Biochemist: What is the target, and where does the binder sit?

Structural biologist: It is a GNAT family N-acetyltransferase from Roseobacteraceae. Our nanobody sits across helices, strands and loops that mix aromatic and charged side chains.

Biochemist: Here is the target sequence: MKLRPLTHKDARACYALFHRTVHGGTGAFYDAAQRAAWAPALPHASDAALETWAERLTAGFSVCATRWGRIRGFFTMGHDGHIDFAYVALEEMGKGTAGRLYEACEAEARRLGLSHMETEASHLARRFFERRGWTVVARQTVIRDSVGIENFRMEKHLKRP

And the starting nanobody: QVQLQESGGGLVQAGGSLRLSCAASGHTYSILRVGWFRQAPGKEREFVGAIFWGRGKTSYADSVKDRFTISRDNAKNTVYLEMNNLKPEDTAVYYCAAQSLRPWGSPLDPDWDYWGQGTQVTVSS

Structural biologist: Numbering is sequential along each chain, not by an antibody scheme. All structures and binding changes here are computed, and none is confirmed by measurement.

Biochemist: With the starting design as the reference, is F52K in CDR2 predicted to weaken or strengthen binding?

Structural biologist: It weakens predicted binding greatly. Binder F52 rests against target T52 and E55, whereas the mutant has no reliable pose. Despite the nearby acid, hydrophobic packing seems to matter more here than positive charge.

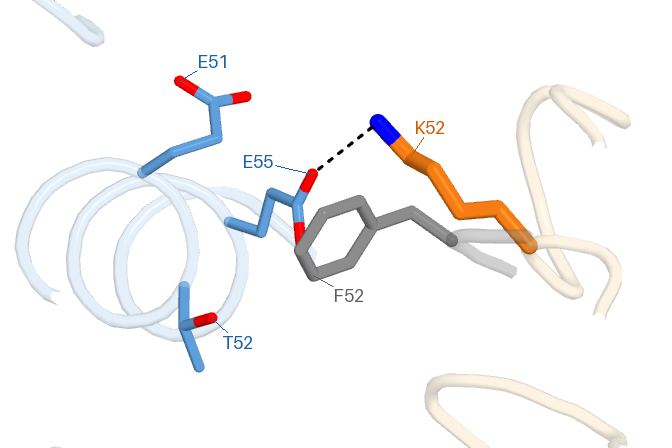
F52K beside target E51, T52 and E55, with the old side chain gray, the new one orange and target residues blue. Throughout, dashed lines are the polar contacts of just the one model drawn; the text counts only contacts that most of the models share.

Biochemist: Do F52Y, S106F and D109P make a better binder?

Structural biologist: No, a far worse one is predicted, with no convincing placement. In the reference's CDR3, S106 only grazes target R56 and R144, and D109 makes no lasting contact. Added bulk or a stiffened loop could be responsible.

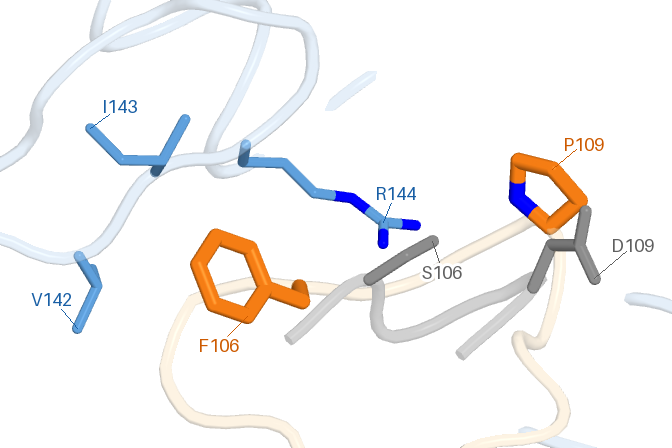
S106F and D109P near target V142, I143 and R144.

Biochemist: If we make L32Q, R55N and L101K, do we lose predicted affinity?

Structural biologist: Yes, it falls steeply, and the pose becomes uncertain. The two leucines cover target E55, R56 and A59, while binder R55 forms salt bridges with target E51 and E55. Nonpolar packing and charge pairing are sacrificed together, so either could matter.

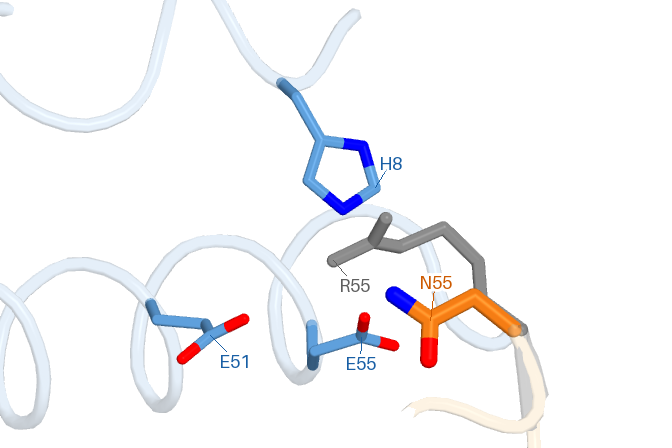
R55N, overlaid on the reference pose, with target H8, E51 and E55.

Biochemist: Do F52T, S106Y and L108V weaken or strengthen binding?

Structural biologist: They are predicted to weaken it sharply, leaving no dependable pose. Binder L108 nestles against target Y15, L42 and A49, and valine may not reach as far. Shrinking binder F52 or enlarging S106 could also hurt.

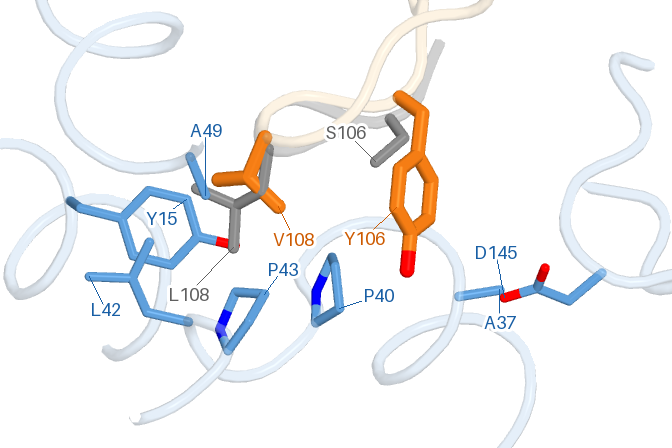
L108V and S106Y among target Y15, P40, L42 and A49.

Biochemist: Do F52I and P107G make a better binder?

Structural biologist: Yes, the prediction improves, and this mutant becomes the reference. Binder I52 lies against target E51 and E55. Position 107 gives up proline's packing on target Y15, F18, P40 and W53, but binder S106 now covers the first three. Binder R33 also gains a salt bridge to target E51 and a hydrogen bond to T52. Glycine may let CDR3 resettle, though neither edit can take sole credit.

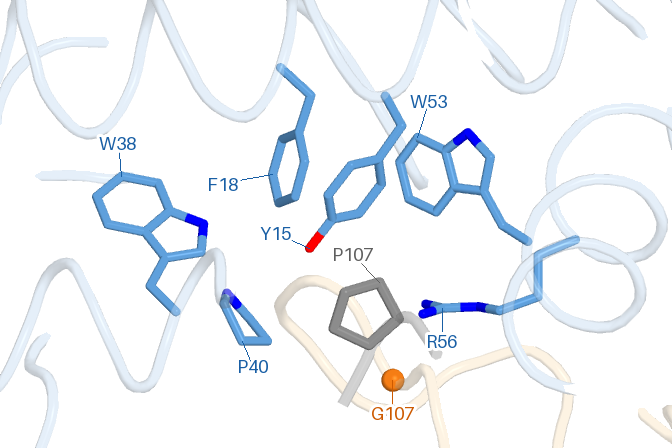
P107G beside target Y15, F18, P40 and W53.

Biochemist: If we make G54S, S106G and D109N, do we lose affinity?

Structural biologist: No, predicted affinity is about level, so the reference stays. The pose shifts, and binder S54 and N109 gain backbone hydrogen bonds with target H79 and R56, respectively. Position 106 loses its packing and hydrogen bonds, perhaps cancelling those gains.

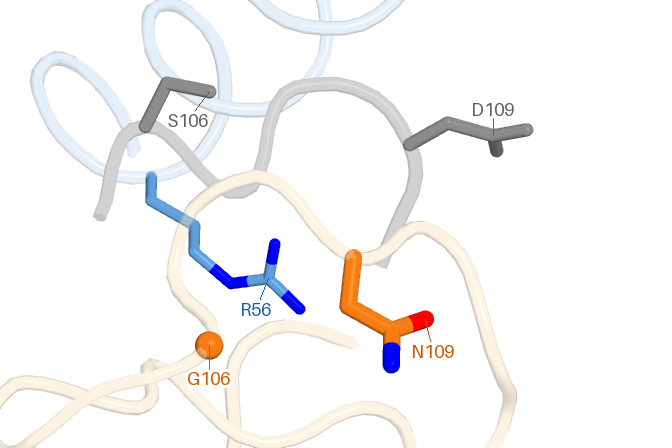
S106G and D109N near target R56, with the old binder overlaid on the new pose.

Biochemist: Do L32E, R33T and L101F weaken or strengthen binding?

Structural biologist: They weaken modelled binding severely, and no clear pose emerges. Binder position 32 brings an acid toward target E55, R33's salt bridge to target E51 is removed, and a ring replaces the leucine against target R56 and A59. Any of these might be costly.

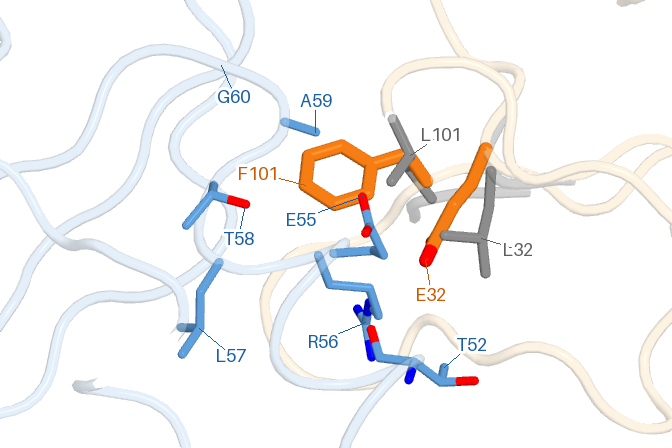
L101F and L32E, overlaid on the reference pose, with target E55, R56 and A59.

Biochemist: Does S106N alone make a better binder?

Structural biologist: No, a worse one is expected. Asparagine keeps serine's backbone hydrogen bonds with target W38 and R56 and still touches P40, but loses Y15 and F18. The larger amide probably fits this aromatic patch less well.

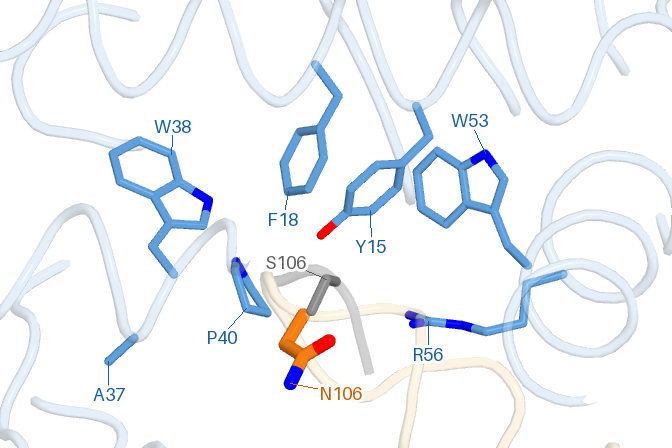
S106N with target Y15, F18, W38, P40 and R56.

Biochemist: If we make W104F and S106N, do we lose affinity?

Structural biologist: Yes, predicted affinity plunges, with no trustworthy pose. Binder W104 fills a pocket of target W38, E120, S122, V142, I149 and N151, and hydrogen-bonds to E120's backbone. Phenylalanine is smaller and lacks the ring NH. Since S106N alone is milder, losing tryptophan likely adds to the damage.

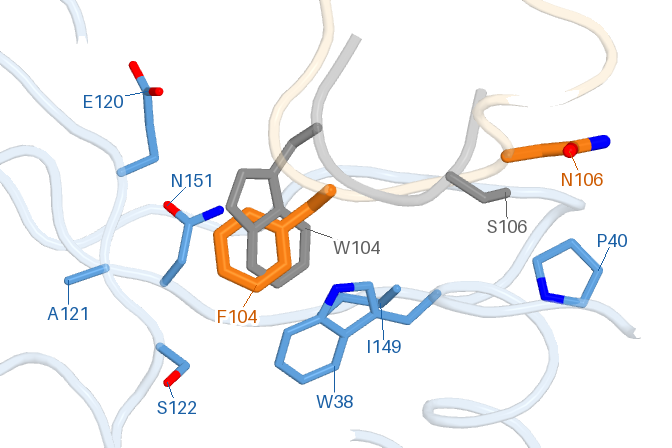
W104F and S106N with target W38, E120, S122, I149 and N151.

Biochemist: Does G107E weaken or strengthen binding?

Structural biologist: It weakens predicted binding markedly. Both residues merely brush target T52 and R56, so local contacts explain little. Elsewhere, binder R33 and I52 lose their hold on target E51, suggesting that glutamate disturbs the wider fit.

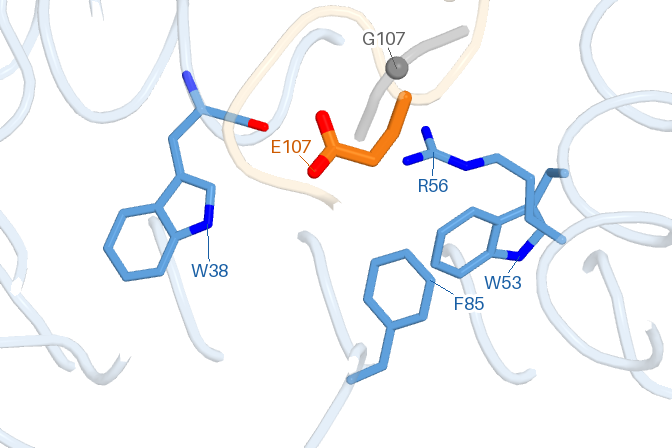
G107E near target W38, W53, R56 and F85.

Biochemist: Does R55Q in CDR2 make a better binder?

Structural biologist: No, it is modelled as much worse, without a settled pose. Binder R55 leans on target H8 and pairs with E55. Glutamine is shorter and neutral, so this acidic patch seems to need arginine's charge or reach.

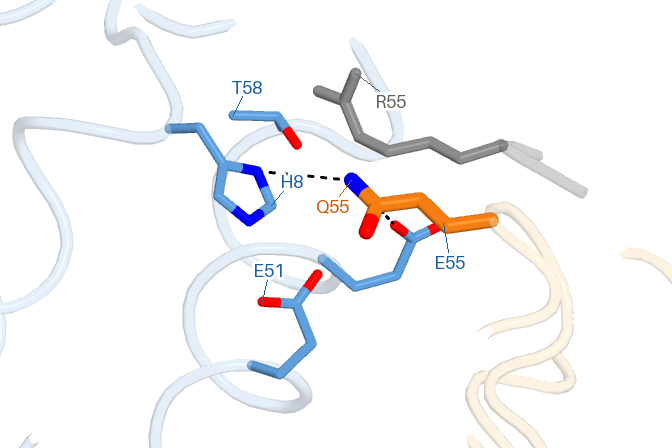
R55Q beside target H8, E51 and E55.

Biochemist: If we make R102V in CDR3, do we lose affinity?

Structural biologist: Yes, expected affinity drops heavily, and the placement becomes unreliable. Binder R102 bridges target D80 and D84 and lies against H82. Valine cannot pair with either acid, which probably removes an anchor.

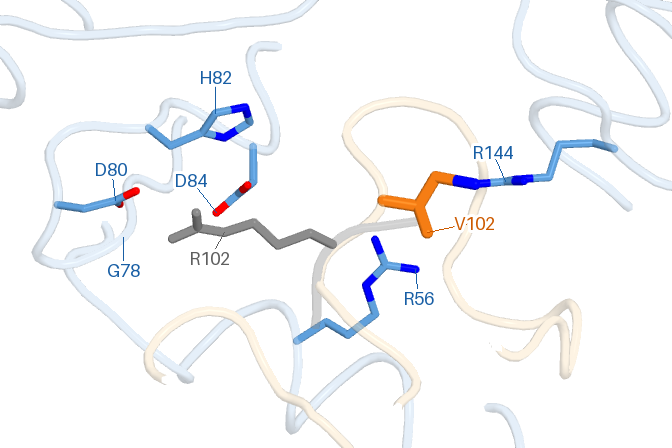
R102V beside target D80, H82 and D84.

Biochemist: Does S106W weaken or strengthen binding?

Structural biologist: It weakens computed binding drastically, and no credible pose remains. Binder S106 tucks against target Y15, F18 and P40, where there is probably no room for tryptophan.

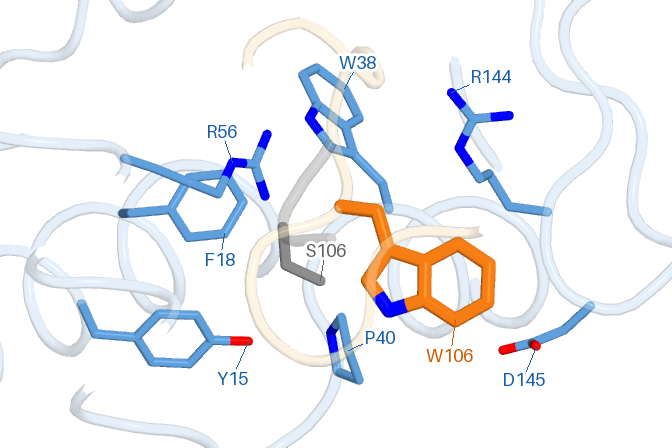
S106W among target Y15, F18, W38 and P40.

Biochemist: Do G54S, S100N and S106G make a better binder?

Structural biologist: Yes, a better one is predicted, and it becomes the reference. Binder G106 loses serine's packing but keeps the backbone bond to target W38. Binder G107 gains a backbone bond with target R56, and L108 reaches target W53. Binder S54 hardly touches the target, and N100 has no stable contact. The loop may seat better, but G54S and S106G gave no gain alongside D109N, so the credit stays with the combination.

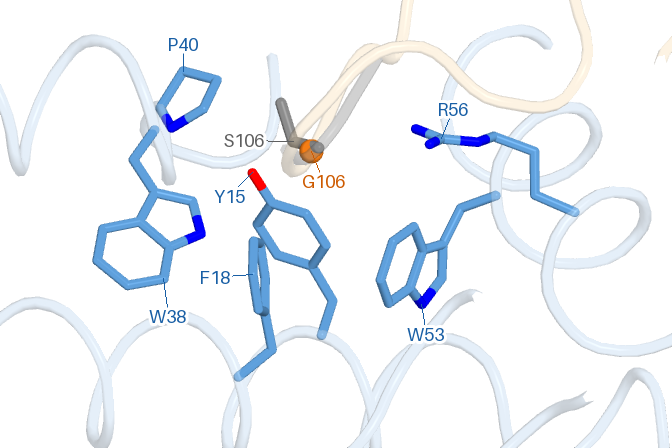
S106G with target Y15, F18, W38, W53 and R56.

Biochemist: If we make Y29I and R33G in CDR1, do we lose affinity?

Structural biologist: Yes, predicted affinity falls. Binder Y29 covers target H79 and D80, whereas isoleucine reaches only D80. Glycine drops binder R33's bonds to target E51 and T52. Both losses plausibly contribute.

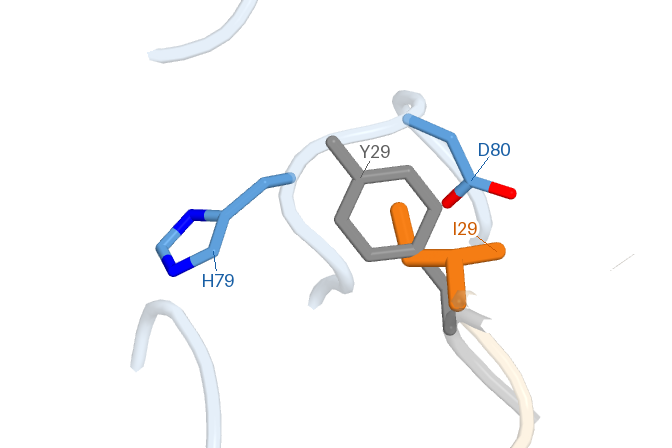
Y29I beside target H79 and D80.

Biochemist: Do R55A, L101N and R102P weaken or strengthen binding?

Structural biologist: They are expected to weaken it greatly, and the pose is unresolved. They remove the salt bridges to target E55, D80 and D84, plus leucine's packing on target R56 and A59. That agrees with the single edits at both arginines.

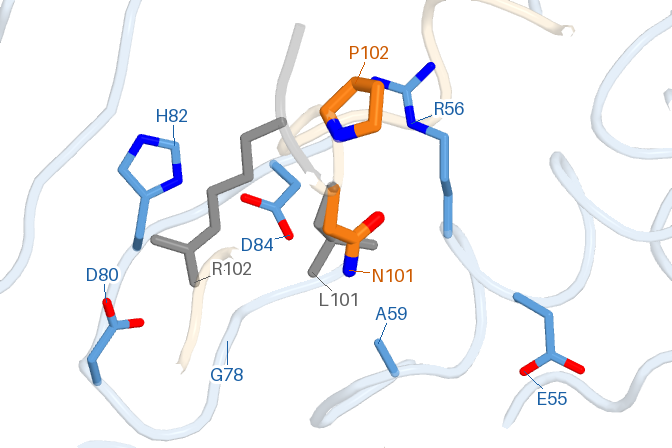
R102P and L101N, overlaid on the reference pose, with target R56, A59, D80 and D84.

Biochemist: Does D111K in CDR3 make a better binder?

Structural biologist: Yes, it is predicted to, and this mutant becomes the reference. Neither residue touches the target consistently, so contacts don't explain the gain. Longer-range attraction to the target's acids is one possibility.

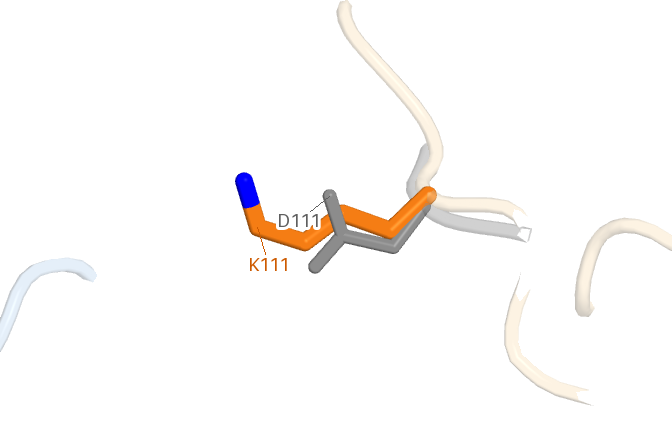
D111K, with no target residue close enough to be drawn.

Biochemist: If we make G106E, do we lose affinity?

Structural biologist: Yes, modelled affinity falls a long way. Glutamate gains a salt bridge to target R144 and a backbone bond with R56, but loses the one with W38. Binder R33 also lets go of target E51, and G105 of R56. The new charge pair apparently cannot repay that disruption.

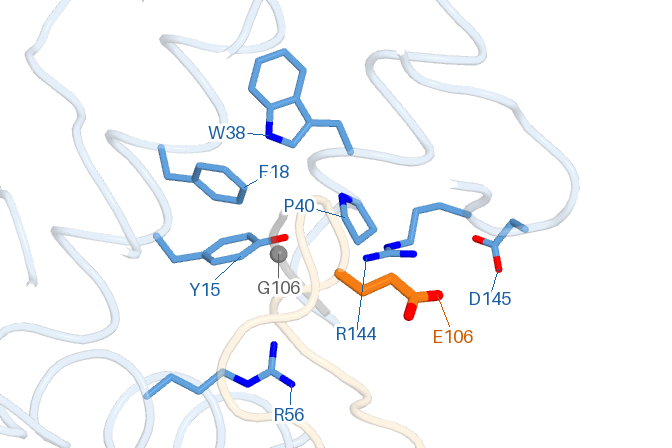
G106E with target W38, R56 and R144.

Biochemist: Which design is best overall?

Structural biologist: The one carrying F52I, G54S, S100N, S106G, P107G and D111K. It is predicted to bind far better than the start, with a confidently modelled interface.

Its sequence is: QVQLQESGGGLVQAGGSLRLSCAASGHTYSILRVGWFRQAPGKEREFVGAIIWSRGKTSYADSVKDRFTISRDNAKNTVYLEMNNLKPEDTAVYYCAAQNLRPWGGGLDPKWDYWGQGTQVTVSS

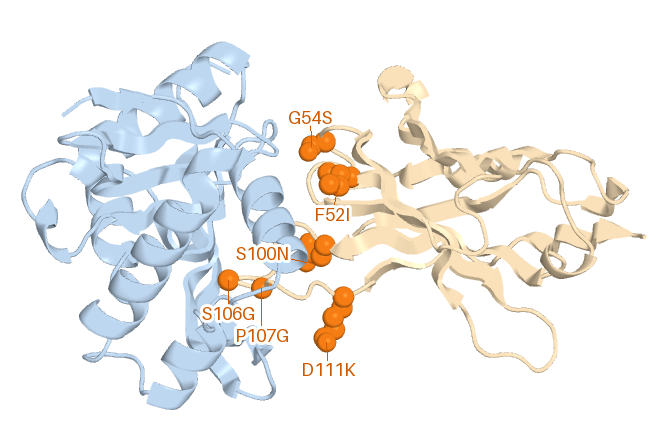
The final complex, with the target pale blue, the binder pale orange and side chains that differ from the start as orange spheres.

Biochemist: So what does this target want from a binder?

Structural biologist: The predictions favor positive side chains facing its acids: binder R33, R55 and K57 at target E51 and E55, and binder R102 at target D80 and D84. They favor tryptophan at binder 104, filling the pocket by target W38, and small, flexible residues at binder 105 to 107, whose backbone bonds with target W38 and R56.

Packing comes from binder Y29, L32, I52, L101 and L108, though these mostly change only in combination, so their individual weight is less certain. The predictions argue against neutralizing binder R55 or R102, shrinking W104, placing lysine at 52, adding bulk at 106, or putting glutamate at 106 or 107, even when it offers a new salt bridge.